Target, the preprotein translocase subunit SecB from Thermoproteota: MPNIGFRIDSVRAERYSLEPVPQLNINMNVMFGKPEKKDDNYLLGFVIKIDCTPPVASIDIKGVVMVTPLNKDEAKALEEEFKKGVPYPLLLTIYSYTLPLVSLLSREMGIPPPIQPPQPPQQPKSLDYHV

Starting design, an 80-residue minibinder: NPAKRYLLEAMYILYTLFILNADLYIEFYENLKAAFEAEGGKKAEKQVKQIEEMIAKLKAMKQELLDMRAAVKAEIEAMN

The predicted pose of the binder on its target:
């Protein structure tokens, strides 16, 4: 499988209210830019937004994932996969790399971290944007 | 099968992270509960009851995550 690197470009977190809320709902949204090929690497921008209801805080994270194929066969396979959108294994990896940071920021903002029940492998809706 | 194994291993890691988040979520509400208990009064009692209901829900969700991760591990082991 290809090498995957991460670069976090922006982290913003704001607390809007100090009032305790006994039942707070947390939403996590992930958005992607167009995959860009550069020197046999694929660069994919992403934005993660954490919002809550009632709106007592918010978190925004922007970054880039860098995907480097290990050989020519992998490069060809990766090129074909990006024509279809963001590959699901890559999406899972982005979640895995970013969720600890989200959890730390959530604690500092005084809100619980997002909990998304994991699903069997499937295509997330955001994959439809990116090819 | 190499692509399927990779996906299952990624899912195992992701379930592990959500289990840790469930623990943090429960801890958040345990602390909030303690704050309302220290405040006291009938309004605080209502809020404590709401938080206890949330904690019970979160514990049930954590158990589901544990079960899902165990199932993924079993599938990985069956491929060996």

The site includes a target helix spanning Tyr88 to Ser103 and two proline-rich loops, Pro20 to Leu24 and Gly110 to Pro118. The binder's first helix touches all three, while its second helix meets the loops. All structures and binding outcomes here are computed, with nothing measured experimentally. Each step is compared with the reference, the best design so far.

## Step 1: Ala10, Phe18 and Glu53

Problem: How does binding shift with Ala10 to Asp, Phe18 to Arg and Glu53 to Asp?

Solution: Predicted binding shifts downward, and the variant cannot be placed reliably. In the reference, Ala10 meets target Leu92, Phe18 lies against target Leu99, Ile115, Gln116 and Pro118, and Glu53 grazes target Gln23. Charges probably suit the largely nonpolar patches poorly, though no replacement is tested alone.

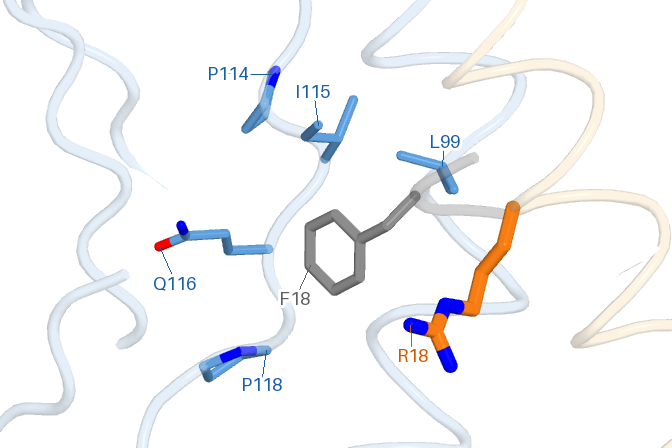
Phe18 to Arg, with the old side chain gray, the new one orange, and target residues including Leu99, Ile115 and Pro118 blue. In every panel, a dashed line is a polar contact in that particular model; a bond that most other predictions lack is treated as absent in the text.

## Step 2: Ala22, Leu24 and Leu58

Problem: Do Ala22 to Glu, Leu24 to Glu and Leu58 to His improve on the reference?

Solution: No, predicted binding declines, with no dependable arrangement of the complex. Binder Leu24 originally rests on target Pro113, while Ala22 and Leu58 skim target Ile115. Together, the polar replacements may be costly to bury against this loop.

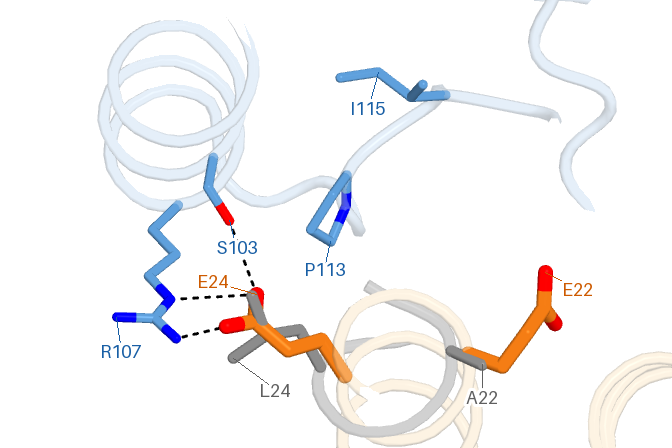
Leu24 to Glu and Ala22 to Glu, with target Ser103, Arg107, Pro113 and Ile115.

## Step 3: Phe36

Problem: Does Phe36 to Leu reduce the binder's hold?

Solution: Yes, the predicted hold is reduced, and the docking becomes uncertain. Phe36, on the first helix, covers target Pro20. Aromatic faces pair well with proline rings, which leucine may fail to imitate.

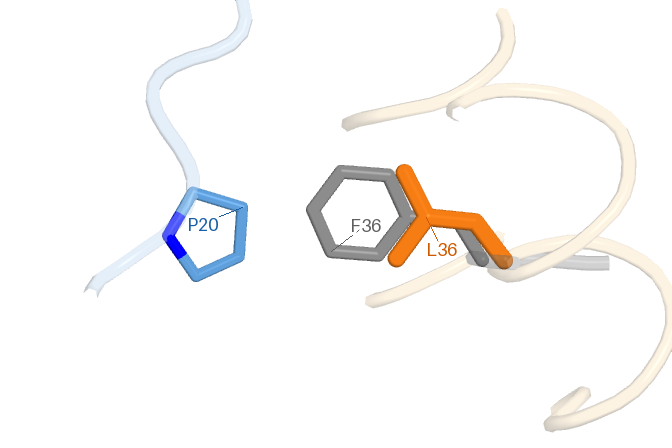
Phe36 to Leu, laid onto the reference pose beside target Pro20.

## Step 4: Phe28

Problem: True or false: Phe28 to Leu strengthens binding.

Solution: False; modelled binding gets weaker, and no trustworthy pose emerges. Phe28 spans target Gly110, Ile111 and Pro112, a stretch that a broad ring probably covers better than a smaller, branched side chain.

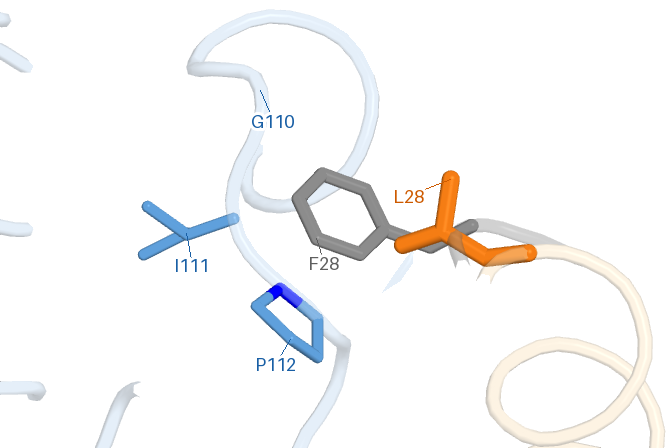
Phe28 to Leu, with target Gly110, Ile111 and Pro112.

## Step 5: Phe28 again

Problem: How does binding shift with Phe28 to Tyr?

Solution: Predicted binding shifts upward, and this becomes the reference. Tyrosine keeps the ring and adds a hydroxyl, but its packing narrows to target Pro112, so the contacts do not explain the gain.

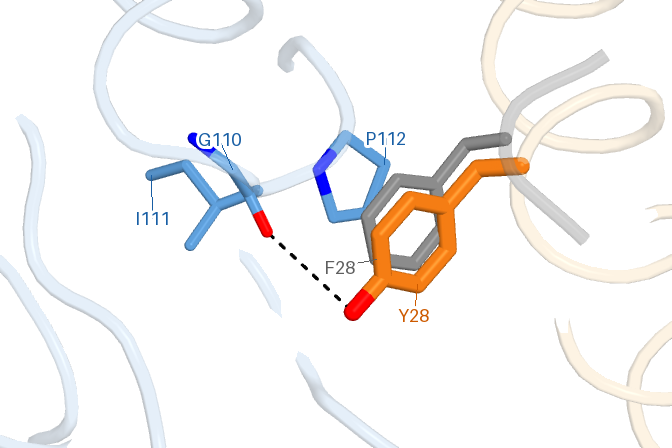
Phe28 to Tyr, with target Gly110, Ile111 and Pro112.

## Step 6: Tyr29

Problem: Does Tyr29 to Trp improve on the reference?

Solution: No, predicted binding declines sharply, leaving the binder's placement unclear. Tyr29 rests on target Pro22 and hydrogen-bonds to the target backbone at Val21 and Leu24. Tryptophan, bulkier and lacking the hydroxyl, probably cannot reproduce that fit.

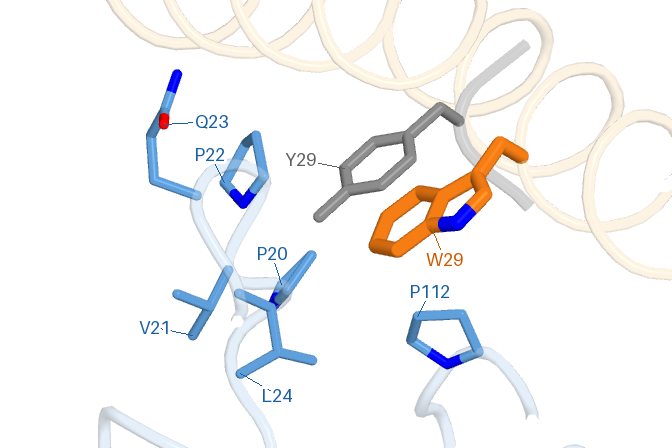
Tyr29 to Trp, with target Pro20 through Leu24 and Pro112.

## Step 7: Tyr25

Problem: Does Tyr25 to Ala reduce the hold?

Solution: No, the predicted hold becomes much firmer, and Ala25 is carried forward. Tyr25 hydrogen-bonds to the backbone of target Leu24 and touches target Ile26, Pro112 and Ile115, whereas alanine only brushes the surface. Binder Leu17 and Tyr28 gain packing on target Leu99 and Ile111 respectively, and Tyr29 trades target Pro22 for Pro112. Removing bulk may let the helix settle better, despite lost contacts.

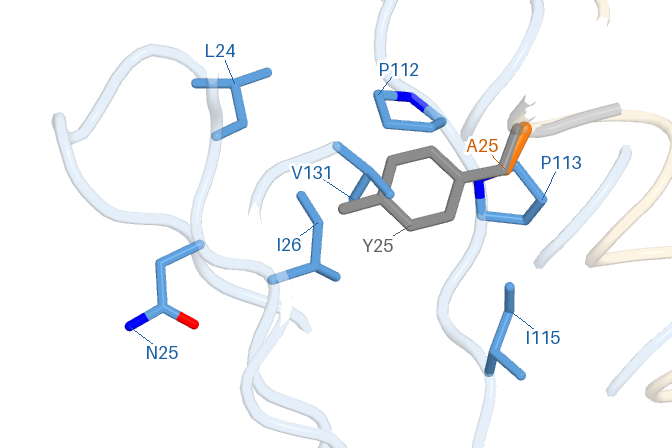
Tyr25 to Ala, with target residues including Leu24, Ile26, Pro112 and Ile115.

## Step 8: Tyr6, Leu7 and Leu24

Problem: True or false: Tyr6 to Leu, Leu7 to Tyr and Leu24 to Pro strengthen binding.

Solution: False; predicted binding is essentially unchanged, so the reference stays. Leu6 keeps target Met1 but loses Pro89, Tyr7 adds target Leu92, and Pro24 still meets target Pro113. Proline usually strains helices, so gains and losses may cancel.

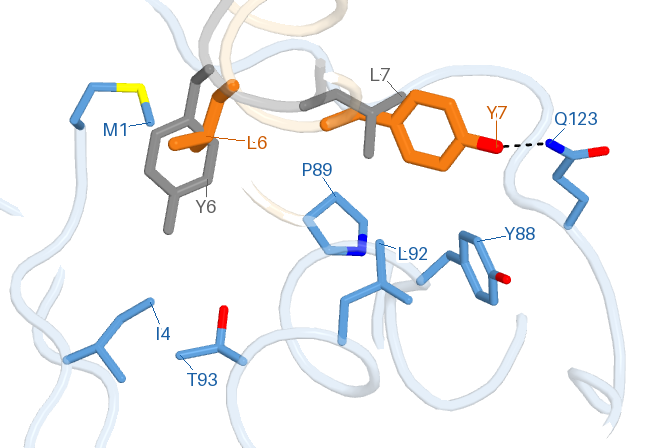
Leu7 to Tyr and Tyr6 to Leu, with target residues including Met1, Tyr88, Pro89 and Leu92.

## Step 9: Asn21 and Ile51

Problem: How does binding shift with Asn21 to Thr and Ile51 to Val?

Solution: Predicted binding hardly shifts, and neither is kept. Threonine gives up hydrogen bonds to target Ser103 and the Pro114 backbone, retaining Pro113 and adding Ile115. Val51, like isoleucine, touches target Pro22. Those hydrogen bonds appear dispensable.

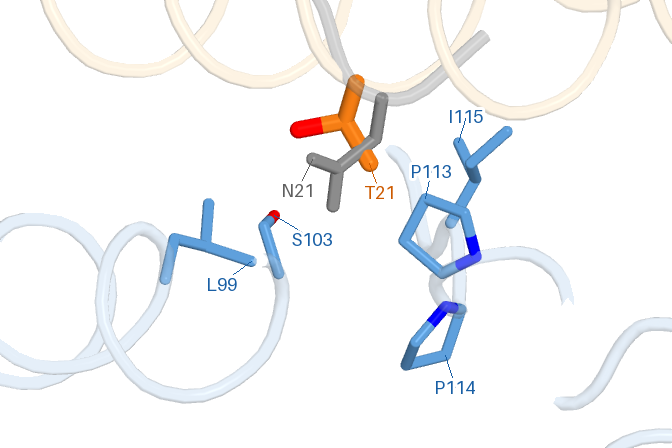
Asn21 to Thr, with target Leu99, Ser103 and Pro113 through Ile115.

## Step 10: Tyr29 again

Problem: Does Tyr29 to Leu improve on the reference?

Solution: No, computed binding falls steeply. Tyr29 now hydrogen-bonds to the target backbone at Leu24 and Val131 and leans on Pro112, while leucine makes no lasting contact. Since tryptophan also fares badly, both tyrosine's shape and its hydroxyl probably matter.

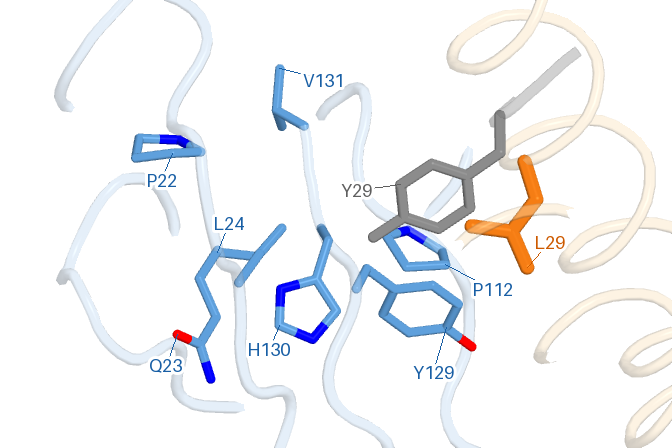
Tyr29 to Leu, with target residues including Leu24, Pro112 and Val131.

## Step 11: Ala22

Problem: Does Ala22 to Lys reduce the hold?

Solution: Yes, the predicted hold is greatly reduced, and no convincing complex forms. Ala22 lies just within reach of target Ile115. As with the earlier glutamate, a longer, charged side chain may find too little room or water here.

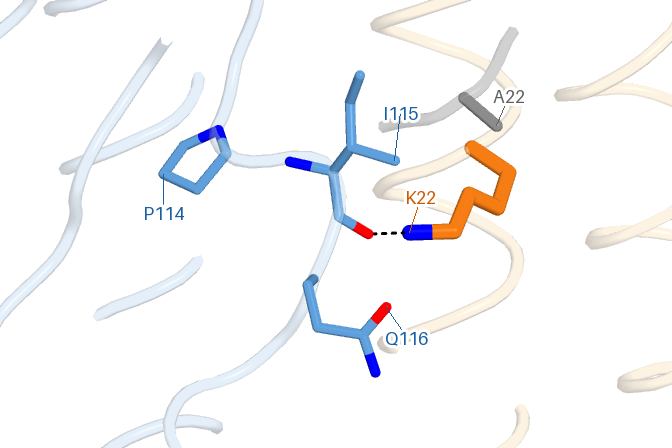
Ala22 to Lys, with target Pro114, Ile115 and Gln116.

## Step 12: Ala10, Ile51 and Met61

Problem: True or false: Ala10 to Leu, Ile51 to Val and Met61 to Lys strengthen binding.

Solution: True, predicted binding improves, and all three enter the reference. Leu10 reaches target Pro89 as well as Leu92. On the second helix, Val51 keeps target Pro22, and Lys61 keeps target Ile115 but loses Tyr129. Fuller nonpolar packing may help, but the gain belongs to the set.

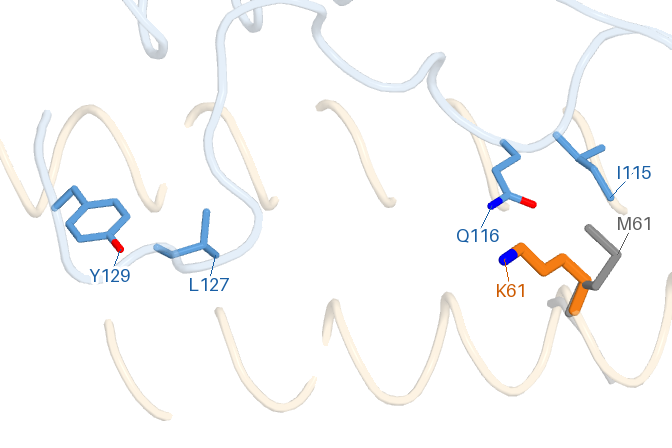
Met61 to Lys, with target Ile115, Gln116, Leu127 and Tyr129.

## Step 13: Tyr28, Gln47 and Gln50

Problem: How does binding shift with Tyr28 to Met, Gln47 to Val and Gln50 to Trp?

Solution: Predicted binding shifts far downward. Met28 still covers target Ile111 and Pro112, and Val47 and Trp50 remain on target Pro22. However, hydrogen bonds from binder position 50 to target Gln23 and from Tyr29 to target Leu24 vanish, and Phe36 and Val51 leave target Pro22. The combination seems to disturb the fit around that loop.

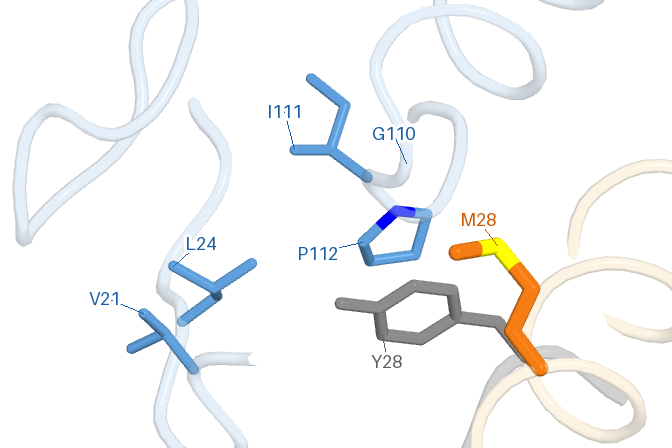
Tyr28 to Met, with target Val21, Leu24 and Gly110 through Pro112.

## Step 14: Asn21, Leu24 and Tyr28

Problem: Do Asn21 to Arg, Leu24 to Val and Tyr28 to His improve on the reference?

Solution: No, modelled binding declines. Val24 and His28 preserve their positions' contacts, while Arg21 bonds to target Ser103 but no longer to Pro114. Binder Leu17 loses target Ser96 and Pro100 as packing grows around target Pro117 and Pro118. The helix may sit differently, with no single replacement clearly responsible.

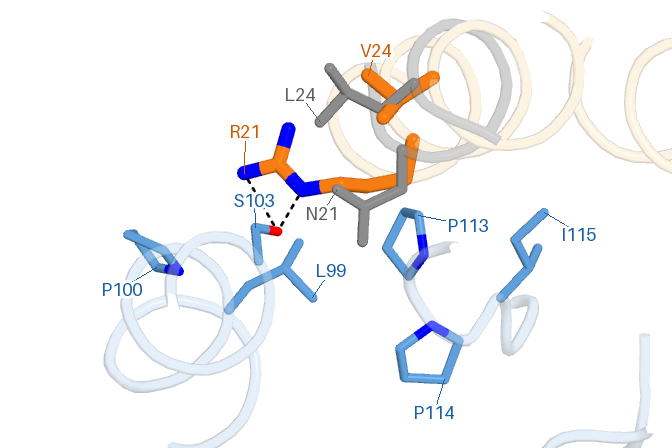
Asn21 to Arg and Leu24 to Val, with target residues including Ser103, Pro113 and Pro114.

## Step 15: Leu14 and Asn21

Problem: Do Leu14 to Val and Asn21 to Leu reduce the hold?

Solution: No, the predicted hold becomes firmer, and both are kept. Val14 retains target Tyr95 and adds Leu92. Leu21 lacks asparagine's hydrogen bonds but nestles against target Ser103 and Pro113, while Phe18 gains target Met28 and Tyr95. Together they plausibly form a better-fitting hydrophobic face.

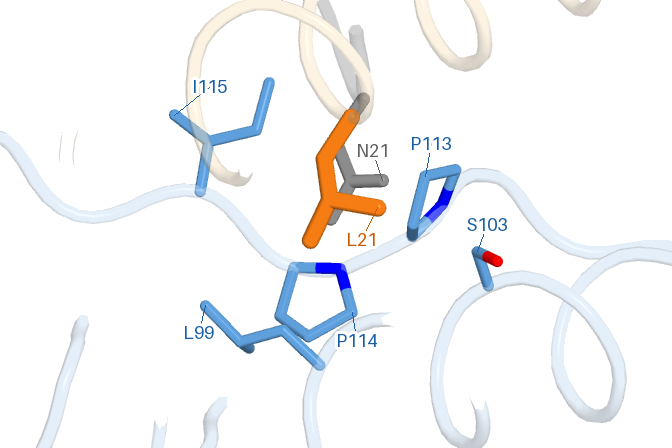
Asn21 to Leu, with target Leu99, Ser103 and Pro113 through Ile115.

## Step 16: Tyr6

Problem: True or false: Tyr6 to His strengthens binding.

Solution: False; computed binding is essentially unchanged, and Tyr6 stays. Either ring touches target Met1, suggesting a tolerant edge of the interface.

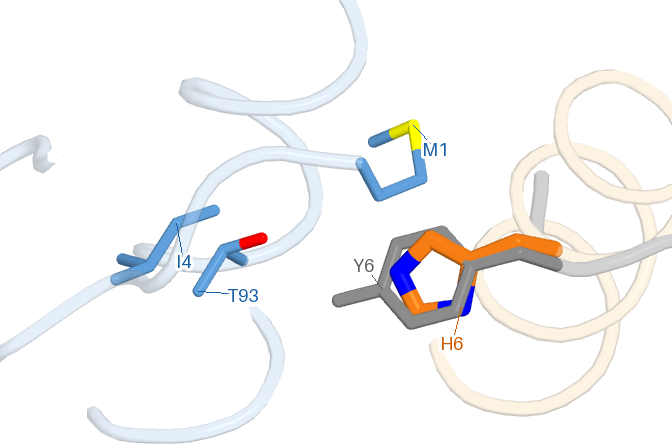
Tyr6 to His, with target Met1, Ile4 and Thr93.

## Step 17: Leu7

Problem: How does binding shift with Leu7 to Asn?

Solution: Predicted binding stays about level, and Leu7 remains. Asparagine keeps target Pro89 but loses Tyr88. New packing elsewhere, including binder Met11 on target Leu92, may compensate.

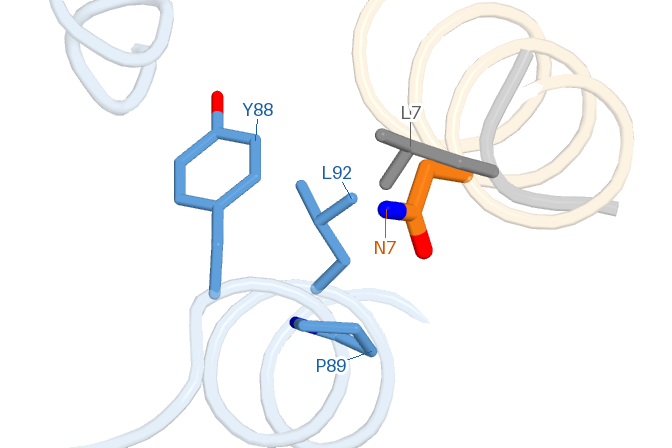
Leu7 to Asn, with target Tyr88, Pro89 and Leu92.

## The design and its target

The best design comes from step 15 and is predicted to bind far better than the start, with a confidently modelled interface. It carries Leu10, Val14, Leu21, Ala25, Tyr28, Val51 and Lys61.

Final sequence: NPAKRYLLELMYIVYTLFILLADLAIEYYENLKAAFEAEGGKKAEKQVKQVEEMIAKLKAKKQELLDMRAAVKAEIEAMN

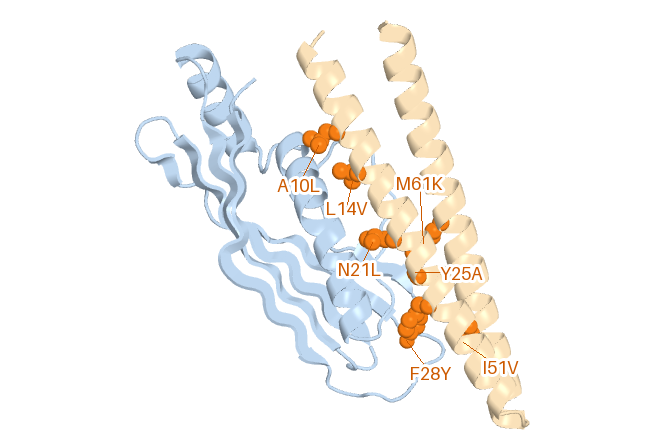
The final complex, with the target pale blue, the binder pale orange and changed side chains as orange spheres.

The predictions favor a nonpolar first-helix face, with binder Leu10, Val14, Leu17, Phe18 and Leu21 along the target helix, although evidence here comes from contacts and grouped replacements. Against the proline-rich loops, they favor binder Tyr28, Tyr29 and Phe36, with the tyrosines also hydrogen-bonding to the target backbone at Gly110 and Leu24 respectively. Small alanines suit binder positions 22 and 25, the second helix supports target Pro22 and Gln23, and binder positions 6 and 7 tolerate variety.

In the binder, the predictions disfavor leucine at 28, 29 or 36, tryptophan at 29, tyrosine at 25, lysine at 22 and, less certainly, charges at 10, 18 and 24.